Designing a nanobody against an Eggerthellaceae response regulator

The target is a response regulator transcription factor from Eggerthellaceae, possibly a single domain of it: SRDRRGERDLEARVCLAAARYKLSPREQEVLAIWATGHTGAYIEKQLFISKNTVKTHLNHIYAKTKTANREELLELLEALDEQS

The starting nanobody, numbered sequentially along its chain, is: QVQLQESGGGLVQAGGSLRLSCAASGTSFKFKVFGWYRQAPGKERELVAGITSAGTTKYADSVKGRFTISRDNAKNTVYLQMNSLKPEDTAVYYCAVISLFPRPDSSRYVYWGQGTQVTVSS

Predicted structure:
């Protein structure tokens, strides 16, 4: 269905970003949830990590991707989808 | 579809060990969180141990040092090694998996196995 294709598209874009920007496995998990629009608190619960650890992973993602916020990250991910 | 098949439950004496297995099909370990939960009569289902795709683990305080969660990616299987078992560990144990990419119109974010009974006699 469309919703399953949409999920596969986002997963593919996260995988492309992970390869291009050398994201660690932990950073990939955080990016996956963050890109869906969920809160940091949701990430804490789902991944068994603290608020400070979530912040650290997001800061690393931003540094590696040269983005400053979720909006810029989402724009980056959409641009990567067009390469496939 | 995602299917989870638990095995390894049974009757064991206090102080003994059991190894639970959860064979997964219709899913991979990528971008997933697997967990073992348990529910004793009259109690709410509780997380016993969880493991993320990156390998981060969590344990309930009551099982720390006695239980170990692990995975075998080649067999698509998650394990719970339960050592030094106590009568208080008696429960139905459930394997569960959560996707990190929730679908906008999906009614399911968590998939459950059928459960396997663990009974620890004194």
């Amino acid at each position: 269905s469309r919703d399953r294709r949409g999920e596969r598209d986002l997963e593919a874009r996260v995988c492309l970003a992970a390869a291009r920007y050398k994201l660690s496995p932990r950073e990939q998990e955080v990016l996956a949830i963050w890109a869906t629009g969920h809160t940091g608190a949701y990430i804490e619960k789902q991944l068994f990590i603290s608020k400070n650890t979530v912040k650290t992973h997001l800061n690393h993602i931003y540094a590696k991707t040269k983005t400053a916020n979720r909006e810029e990250l989402l724009e980056l991910l959409e641009a990567l989808d067009e390469q496939s | 579809q995602v299917q989870l098949q638990e095995s390894g439950g049974g009757l064991v004496q206090a102080g003994g060990s059991l190894r639970l297995s959860c064979a997964a099909s219709g899913t991979s370990f990528k971008f997933k969180v697997f967990g073992w939960y348990r529910q004793a009569p009259g109690k709410e289902r509780e997380l016993v141990a969880g493991i993320t795709s990156a390998g981060t683990t969590k344990y309930a305080d009551s099982v720390k040092g006695r239980f170990t969660i692990s995975r075998d990616n080649a067999k698509n299987t998650v394990y719970l090694q339960m050592n030094s078992l106590k009568p208080e560990d008696t429960a139905v144990y459930y394997c569960a998996v959560i996707s990190l990419f929730p679908r906008p119109d999906s009614s399911r974010y968590v998939y459950w196995g059928q459960g396997t009974q663990v009974t620890v006699s004194s």

Every structure and binding effect here is computed, not measured.

Suppose we change the binder's lysine 30 to histidine, isoleucine 98 to lysine and arginine 108 to threonine. Lys30 rests on the target's Cys15, Ile98 grazes its Gln46, and Arg108 has no lasting contact. Do variant and starting design bind about equally? No, the variant is predicted to bind better and becomes the running best. His30 and Thr108 touch the target only lightly, while Lys98 hydrogen-bonds to Gln46. That bond may help, but the mutations share the credit.

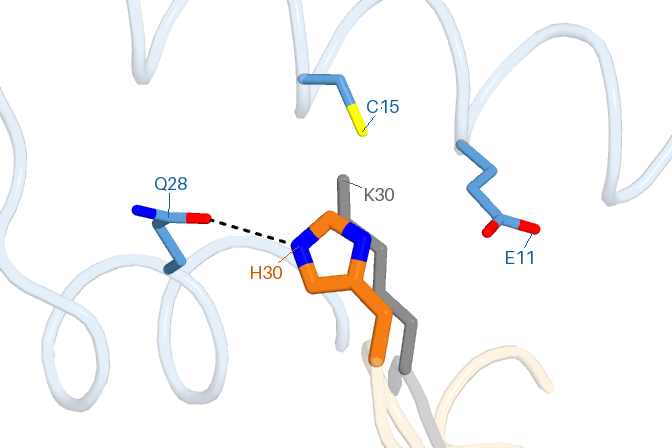
Lysine 30 to histidine near Glu11, Cys15 and Gln28, with the old side chain gray, the new one orange and target residues blue. The close-ups each come from a single predicted structure, whose polar contacts are dashed; the text counts only contacts that most of the models share.

Is isoleucine 51 to methionine with lysine 98 to valine an upgrade? Ile51 brushes the target's Phe48, and Lys98 bonds to its Gln46. It is a predicted downgrade. Met51 makes the same light contact, Val98 cannot form the bond, and the binder's Thr56 leaves Phe48. In this setting the lost contacts may be the cost.

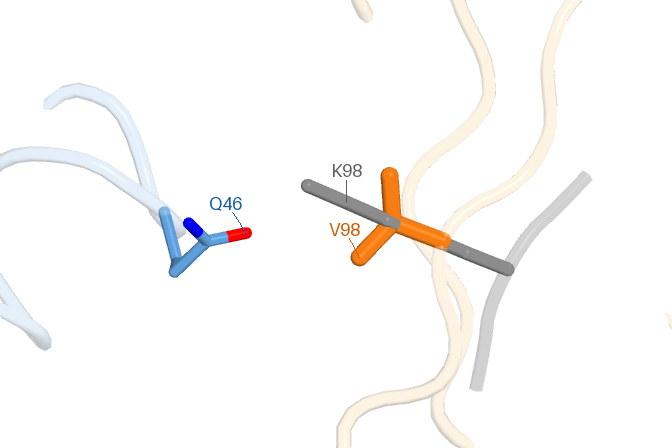
Lysine 98 to valine beside the target's Gln46.

Now take phenylalanine 31 to arginine and glycine 50 to serine. Phe31 lies against the target's Glu11, Val14, Cys15, Gln28 and Ala32, while Gly50 skims its Phe48. Which binds more strongly, variant or running best? The running best, by a wide predicted margin. The variant finds no dependable binding position, so we cannot read its contacts. A charged side chain plausibly suits that partly greasy patch poorly, though Ser50 may contribute.

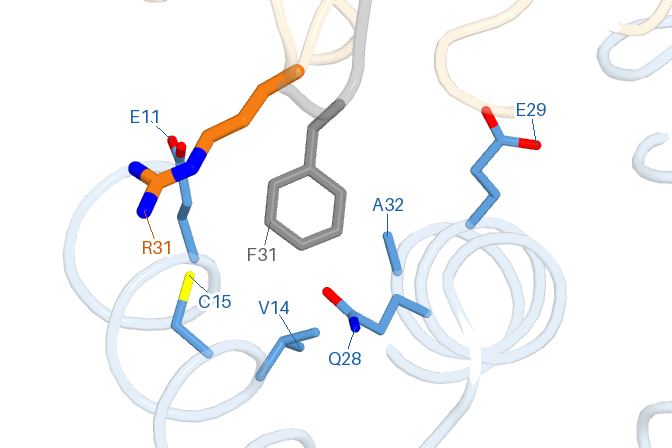
Phenylalanine 31 to arginine, laid onto the earlier pose, with the target's Glu11, Val14, Cys15, Gln28 and Ala32.

Thr56 of the binder bonds to the target's Arg26 and touches Phe48, while Phe101 covers the target's Glu7, Leu10, Glu11, Val14 and Ala32. True or false: threonine 56 to glutamate with phenylalanine 101 to lysine weakens binding? True, and greatly so in the prediction. Glu56 forms a salt bridge with Arg26, but Lys101 only grazes the target's Thr36, and the binder shifts. The charge pair apparently cannot replace the ring's nonpolar contact.

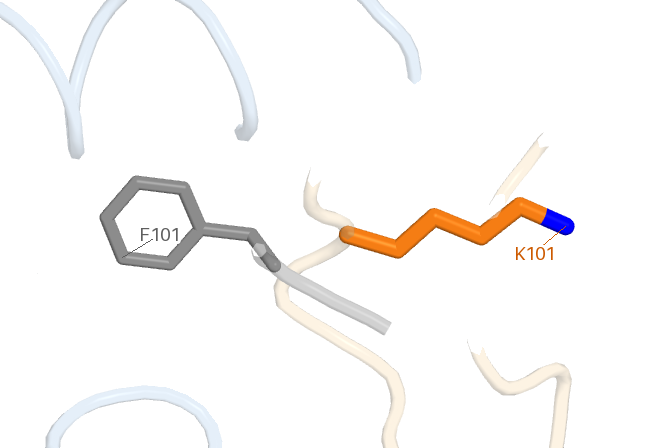
Phenylalanine 101 to lysine, with the old binder laid onto the new pose and no target residue near enough to draw.

Will phenylalanine 31 to isoleucine with arginine 103 to tyrosine bind worse? Phe31 occupies its patch around the target's Val14, and Arg103 now just brushes the target's Glu7. Yes, far worse by prediction. Tyr103 meets Glu7 and bonds to the target's Gly6 backbone, but Ile31 reaches only Glu29 and Ala32, and the binder's Ser53 loses a bond to Glu29. Being hydrophobic seems insufficient at 31 without the ring's reach.

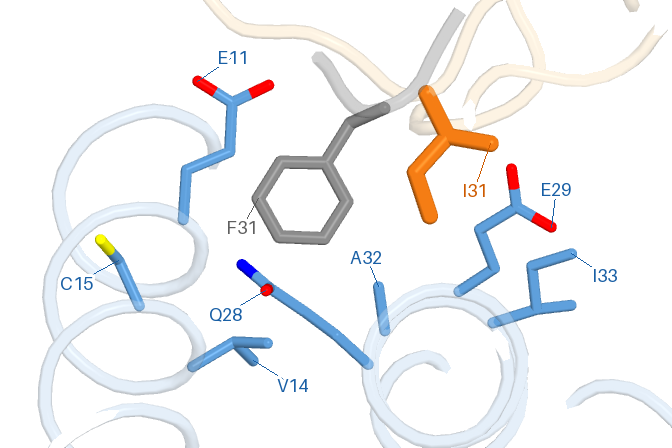
Phenylalanine 31 to isoleucine among the target's Val14, Cys15, Glu29 and Ala32.

What verdict would you give alanine 54 to threonine with threonine 108 to serine? Ala54 sits against the target's Pro25, Arg26 and Glu29, bonding to Glu29 through its backbone, and Thr108 skims the target's Tyr42. Unfavorable: predicted binding falls. Thr54 bonds to Arg26 and Glu29, but the binder's Thr52 loses its bond to Glu29 and Ser108 drifts from the target. The new hydroxyl may merely compete with existing partners.

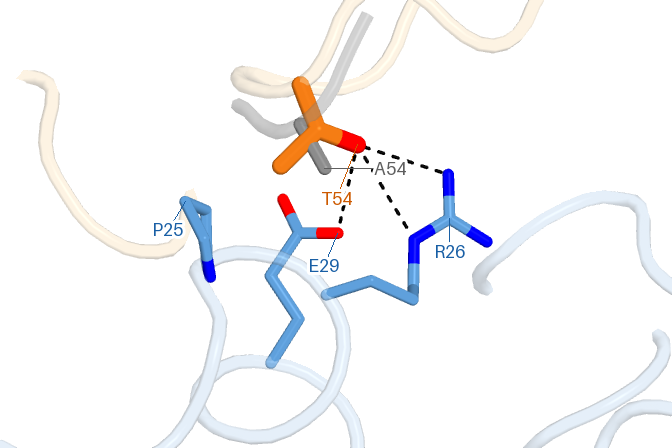
Alanine 54 to threonine beside the target's Pro25, Arg26 and Glu29.

Thr57 and Pro104 of the binder lightly touch the target's Phe48 and Glu7, respectively. Does threonine 57 to alanine with proline 104 to phenylalanine leave binding about equal? No, it is predicted to weaken. Ala57 still brushes Phe48 and Phe104 reaches the target's Asp3, but the binder's Pro102 leaves the target's Thr36. Removing a rigid proline may unsettle this loop, CDR3.

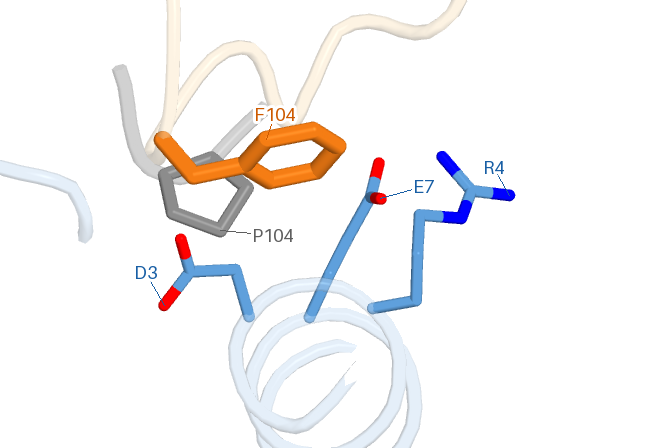
Proline 104 to phenylalanine near the target's Asp3, Arg4 and Glu7.

Is isoleucine 51 to methionine with proline 102 to alanine an upgrade? Ile51 grazes the target's Phe48, and Pro102 leans on its Thr36. Yes, a predicted upgrade, and both mutations join the running best. Met51 changes little, while Ala102 makes a backbone hydrogen bond to the target's His38. The binder's Pro104 also settles against His38, and Lys98 gains a bond to the target's Tyr42. Alanine frees a backbone NH and allows shapes that proline forbids, which may seat the loop better.

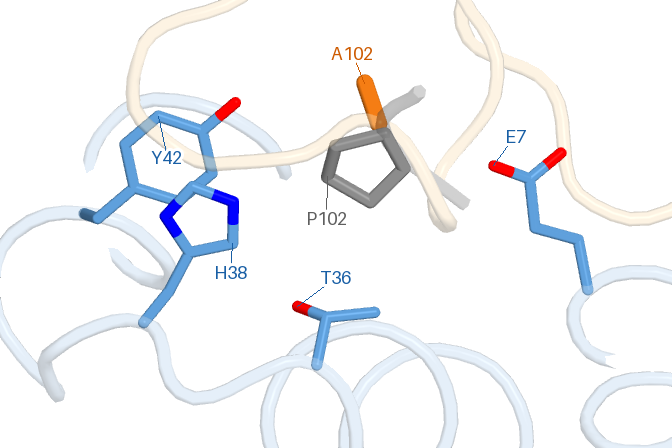
Proline 102 to alanine near the target's Thr36, His38 and Tyr42.

Consider threonine 57 to serine with leucine 100 to phenylalanine. Thr57 skims the target's Phe48, and Leu100 nestles among its Glu29, Ala32, Ile33 and Leu47. Which ranks higher, variant or running best? The running best is predicted to bind far more strongly. Both new residues keep the same neighbors, though the binder's Lys98 loses its bond to the target's Gln46. The contacts hardly explain so large a drop; perhaps the ring fits this hollow badly.

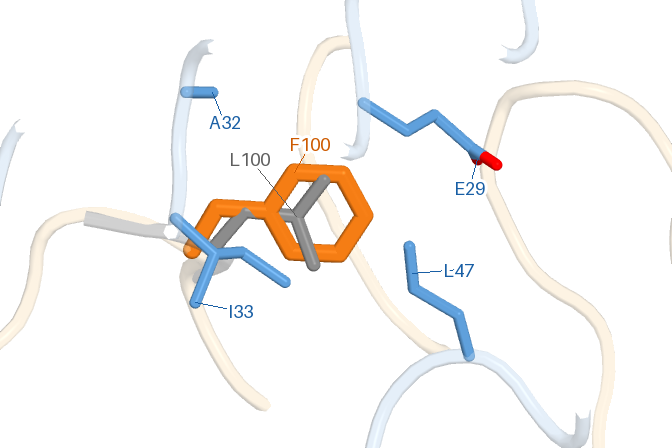
Leucine 100 to phenylalanine among the target's Glu29, Ala32, Ile33 and Leu47.

True or false: alanine 54 to serine, threonine 56 to valine and leucine 100 to glutamate together weaken binding? Ala54 touches the target's Pro25 and Glu29, Thr56 its Arg26 and Phe48, and Leu100 fills the hollow. True, predicted binding declines. Ser54 adds a bond to Glu29, Val56 loses the one to Arg26, and Glu100 gives up Ala32 and Ile33 while approaching Glu29. Repulsion between the two acids is a likely contributor.

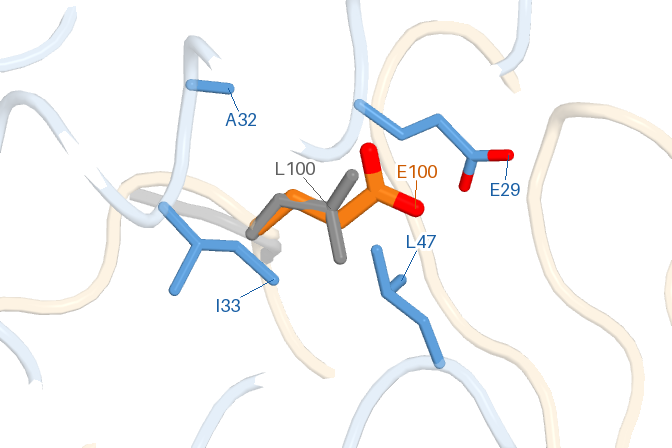
Leucine 100 to glutamate among the target's Glu29, Ala32, Ile33 and Leu47.

Will threonine 52 to serine, alanine 54 to valine and lysine 98 to valine bind worse? Thr52 bonds to the target's Glu29 and touches Leu47 and Phe48, Ala54 meets its Pro25 and Glu29, and Lys98 bonds to its Tyr42 and Gln46. No, the prediction is about equal, and the running best stays. Val54 adds contact with the target's Arg26, Ser52 lets go of Leu47, Val98 loses both bonds, and the binder's Phe31 and Leu100 shed some contacts. Gains and losses may cancel.

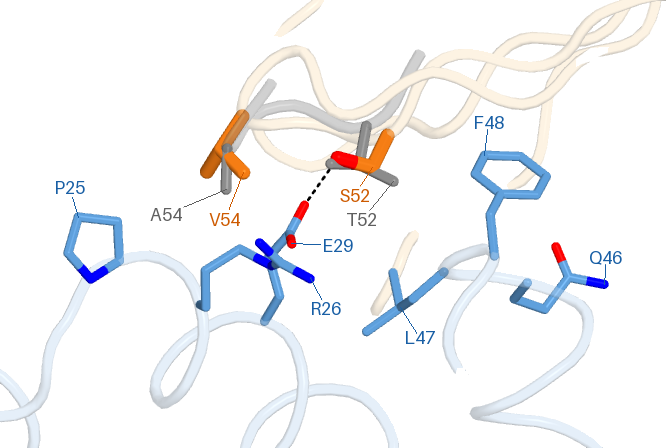
Alanine 54 to valine and threonine 52 to serine, with the target's Pro25, Arg26, Glu29, Leu47 and Phe48.

How would you judge threonine 52 to isoleucine with phenylalanine 101 to leucine? Thr52 bonds to the target's Glu29, and Phe101 covers its Leu10, Glu11, Val14, Ala32 and Thr36. Very unfavorable for predicted binding. Ile52 keeps the target's Leu47 and Phe48 but cannot make the bond, and Leu101 trades Val14 for Glu7. Either loss could matter.

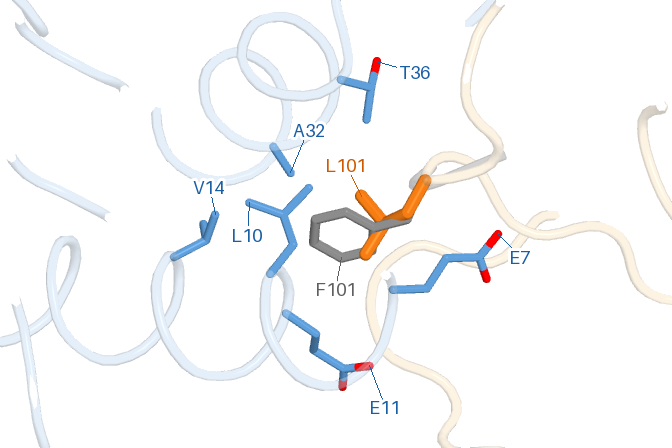
Phenylalanine 101 to leucine with the target's Glu7, Leu10, Glu11, Val14, Ala32 and Thr36.

Now combine phenylalanine 101 to leucine with arginine 103 to histidine and tyrosine 109 to arginine. Phe101 holds the same patch, while Arg103 and Tyr109 brush the target's His38 and Glu7, respectively. Is binding about equal? No, it is predicted to be worse. Leu101 again misses the target's Val14, His103 makes only light contact, and Arg109 approaches the like-charged Arg4 of the target. Leucine may simply be too small here.

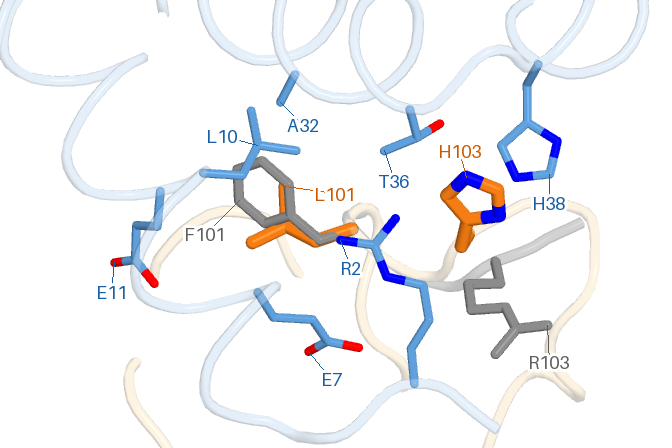
Phenylalanine 101 to leucine and arginine 103 to histidine near the target's Leu10, Glu11, Ala32, Thr36 and His38.

Is threonine 57 to histidine with phenylalanine 101 to glutamine an upgrade? Thr57 grazes the target's Phe48, and Phe101 reaches across to its Val14. No, it is a large predicted downgrade. His57 stays peripheral, while Gln101 bonds to the target's backbone at Glu11 and Ala32 but loses Val14. Polar bonds seem a poor substitute for covering this surface.

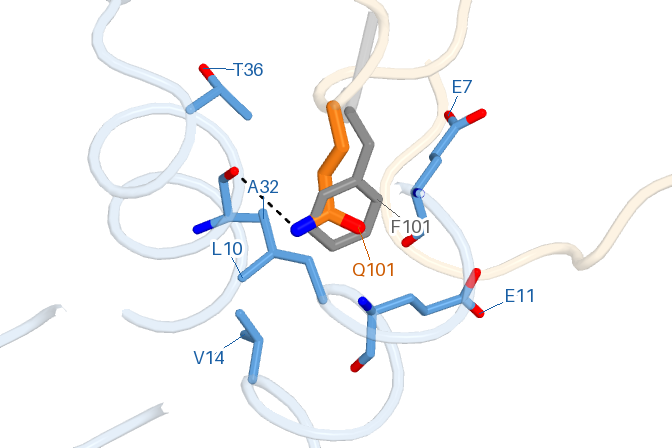
Phenylalanine 101 to glutamine with the target's Leu10, Glu11, Val14 and Ala32.

Take valine 33 to threonine, serine 53 to arginine and phenylalanine 101 to methionine. Val33 rests on the target's Phe48, Ser53 holds its Glu29 through backbone and side chain, and Phe101 covers the Val14 patch. Which binds more strongly, variant or running best? The running best, predicted to be far ahead. Thr33 leaves Phe48, Arg53 keeps only the backbone bond, and Met101 misses Val14. Blame cannot be divided, but every replacement of Phe101 has lost Val14, suggesting that the ring's shape matters.

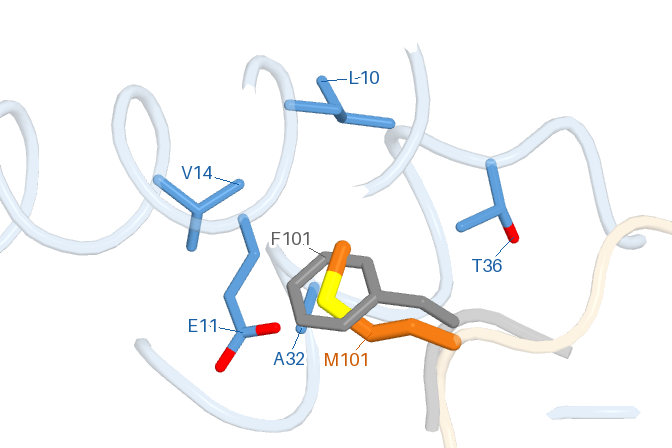
Phenylalanine 101 to methionine with the target's Leu10, Glu11, Val14, Ala32 and Thr36.

True or false: alanine 54 to valine with lysine 98 to valine weakens binding? Ala54 touches the target's Pro25 and Glu29, and Lys98 bonds to its Tyr42 and Gln46. False; predicted binding improves, giving a new running best. Val54 adds contact with the target's Arg26 and keeps the backbone bond to Glu29, while Val98 makes only glancing contact. Val98 appeared in a weaker variant earlier, so Val54's fuller packing is the likelier benefit, though it is never tested alone. This same pair brought no gain alongside Ser52, which argues for keeping the binder's Thr52.

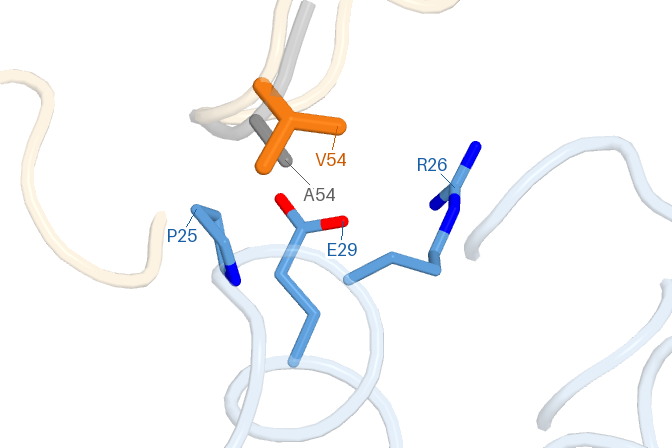
Alanine 54 to valine beside the target's Pro25, Arg26 and Glu29.

Will serine 107 to glycine with valine 110 to phenylalanine bind worse, given that neither old residue stays in contact with the target? No, predicted binding is about equal, and the running best stands. Gly107 remains clear and Phe110 just brushes the target's Gln46. Both probably lie too far out to matter much.

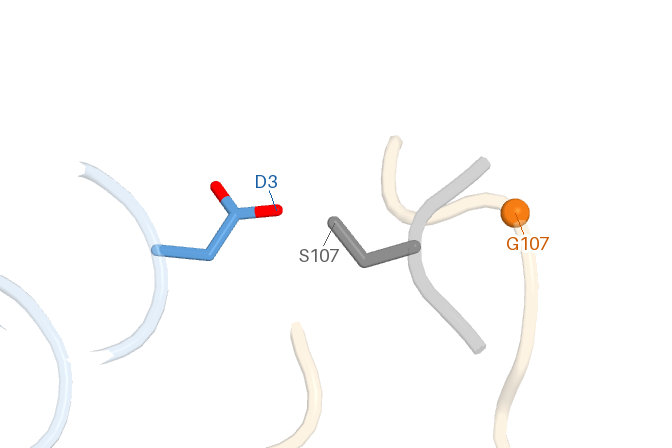
Serine 107 to glycine with the target's Asp3.

What is your verdict on tyrosine 109 to glycine with valine 110 to phenylalanine? Tyr109 skims the target's Tyr42, and Val110 has no regular partner. Neutral: predicted binding is flat, so neither mutation is kept. Neither new residue holds a contact, and although the binder's His30 gains a bond to the target's Glu11, this end of CDR3 seems to contribute little.

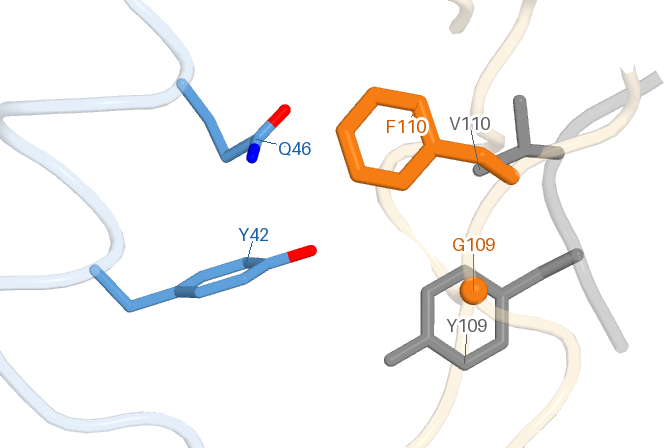
Tyrosine 109 to glycine and valine 110 to phenylalanine near the target's Tyr42 and Gln46.

The best design overall carries His30, Met51, Val54, Val98, Ala102 and Thr108. It is predicted, with a confidently modelled interface, to bind far better than the start: QVQLQESGGGLVQAGGSLRLSCAASGTSFHFKVFGWYRQAPGKERELVAGMTSVGTTKYADSVKGRFTISRDNAKNTVYLQMNSLKPEDTAVYYCAVVSLFARPDSSTYVYWGQGTQVTVSS

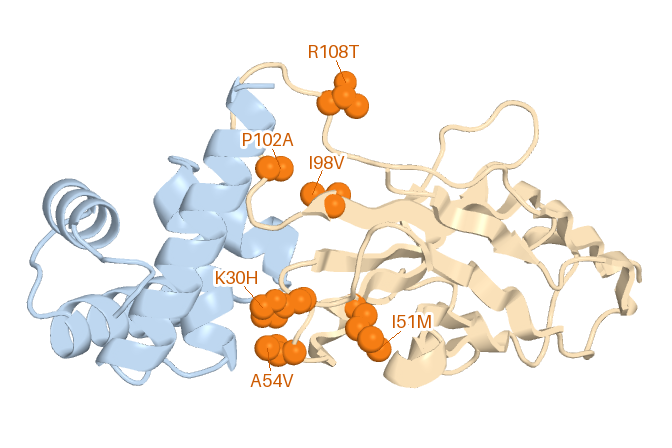
The whole final complex, with the target pale blue, the binder pale orange and side chains that differ from the start as orange spheres.

So what does this target want? The predictions favor phenylalanine at binder positions 31 and 101, both covering the helical surface around the target's Glu11, Val14 and Ala32, and leucine at 100 against its Ile33 and Leu47. They favor Ser53 and the backbone of a small nonpolar Val54 holding the target's Glu29. The binder's Val33, Thr52, Thr56 and Lys58 gather around the target's Phe48, with Thr56 also bonding to Arg26. Alanine at binder position 102 lets the backbone bond to the target's His38, with Pro104 resting alongside, while 107, 109 and 110 look tolerant.

Since mutations always came in groups, the cautions are inferences too. The predictions favor designs that avoid replacing either phenylalanine, putting a ring or an acid at 100, or adding a hydroxyl at 54, and that do not trade well-fitted nonpolar contact for extra hydrogen bonds or salt bridges.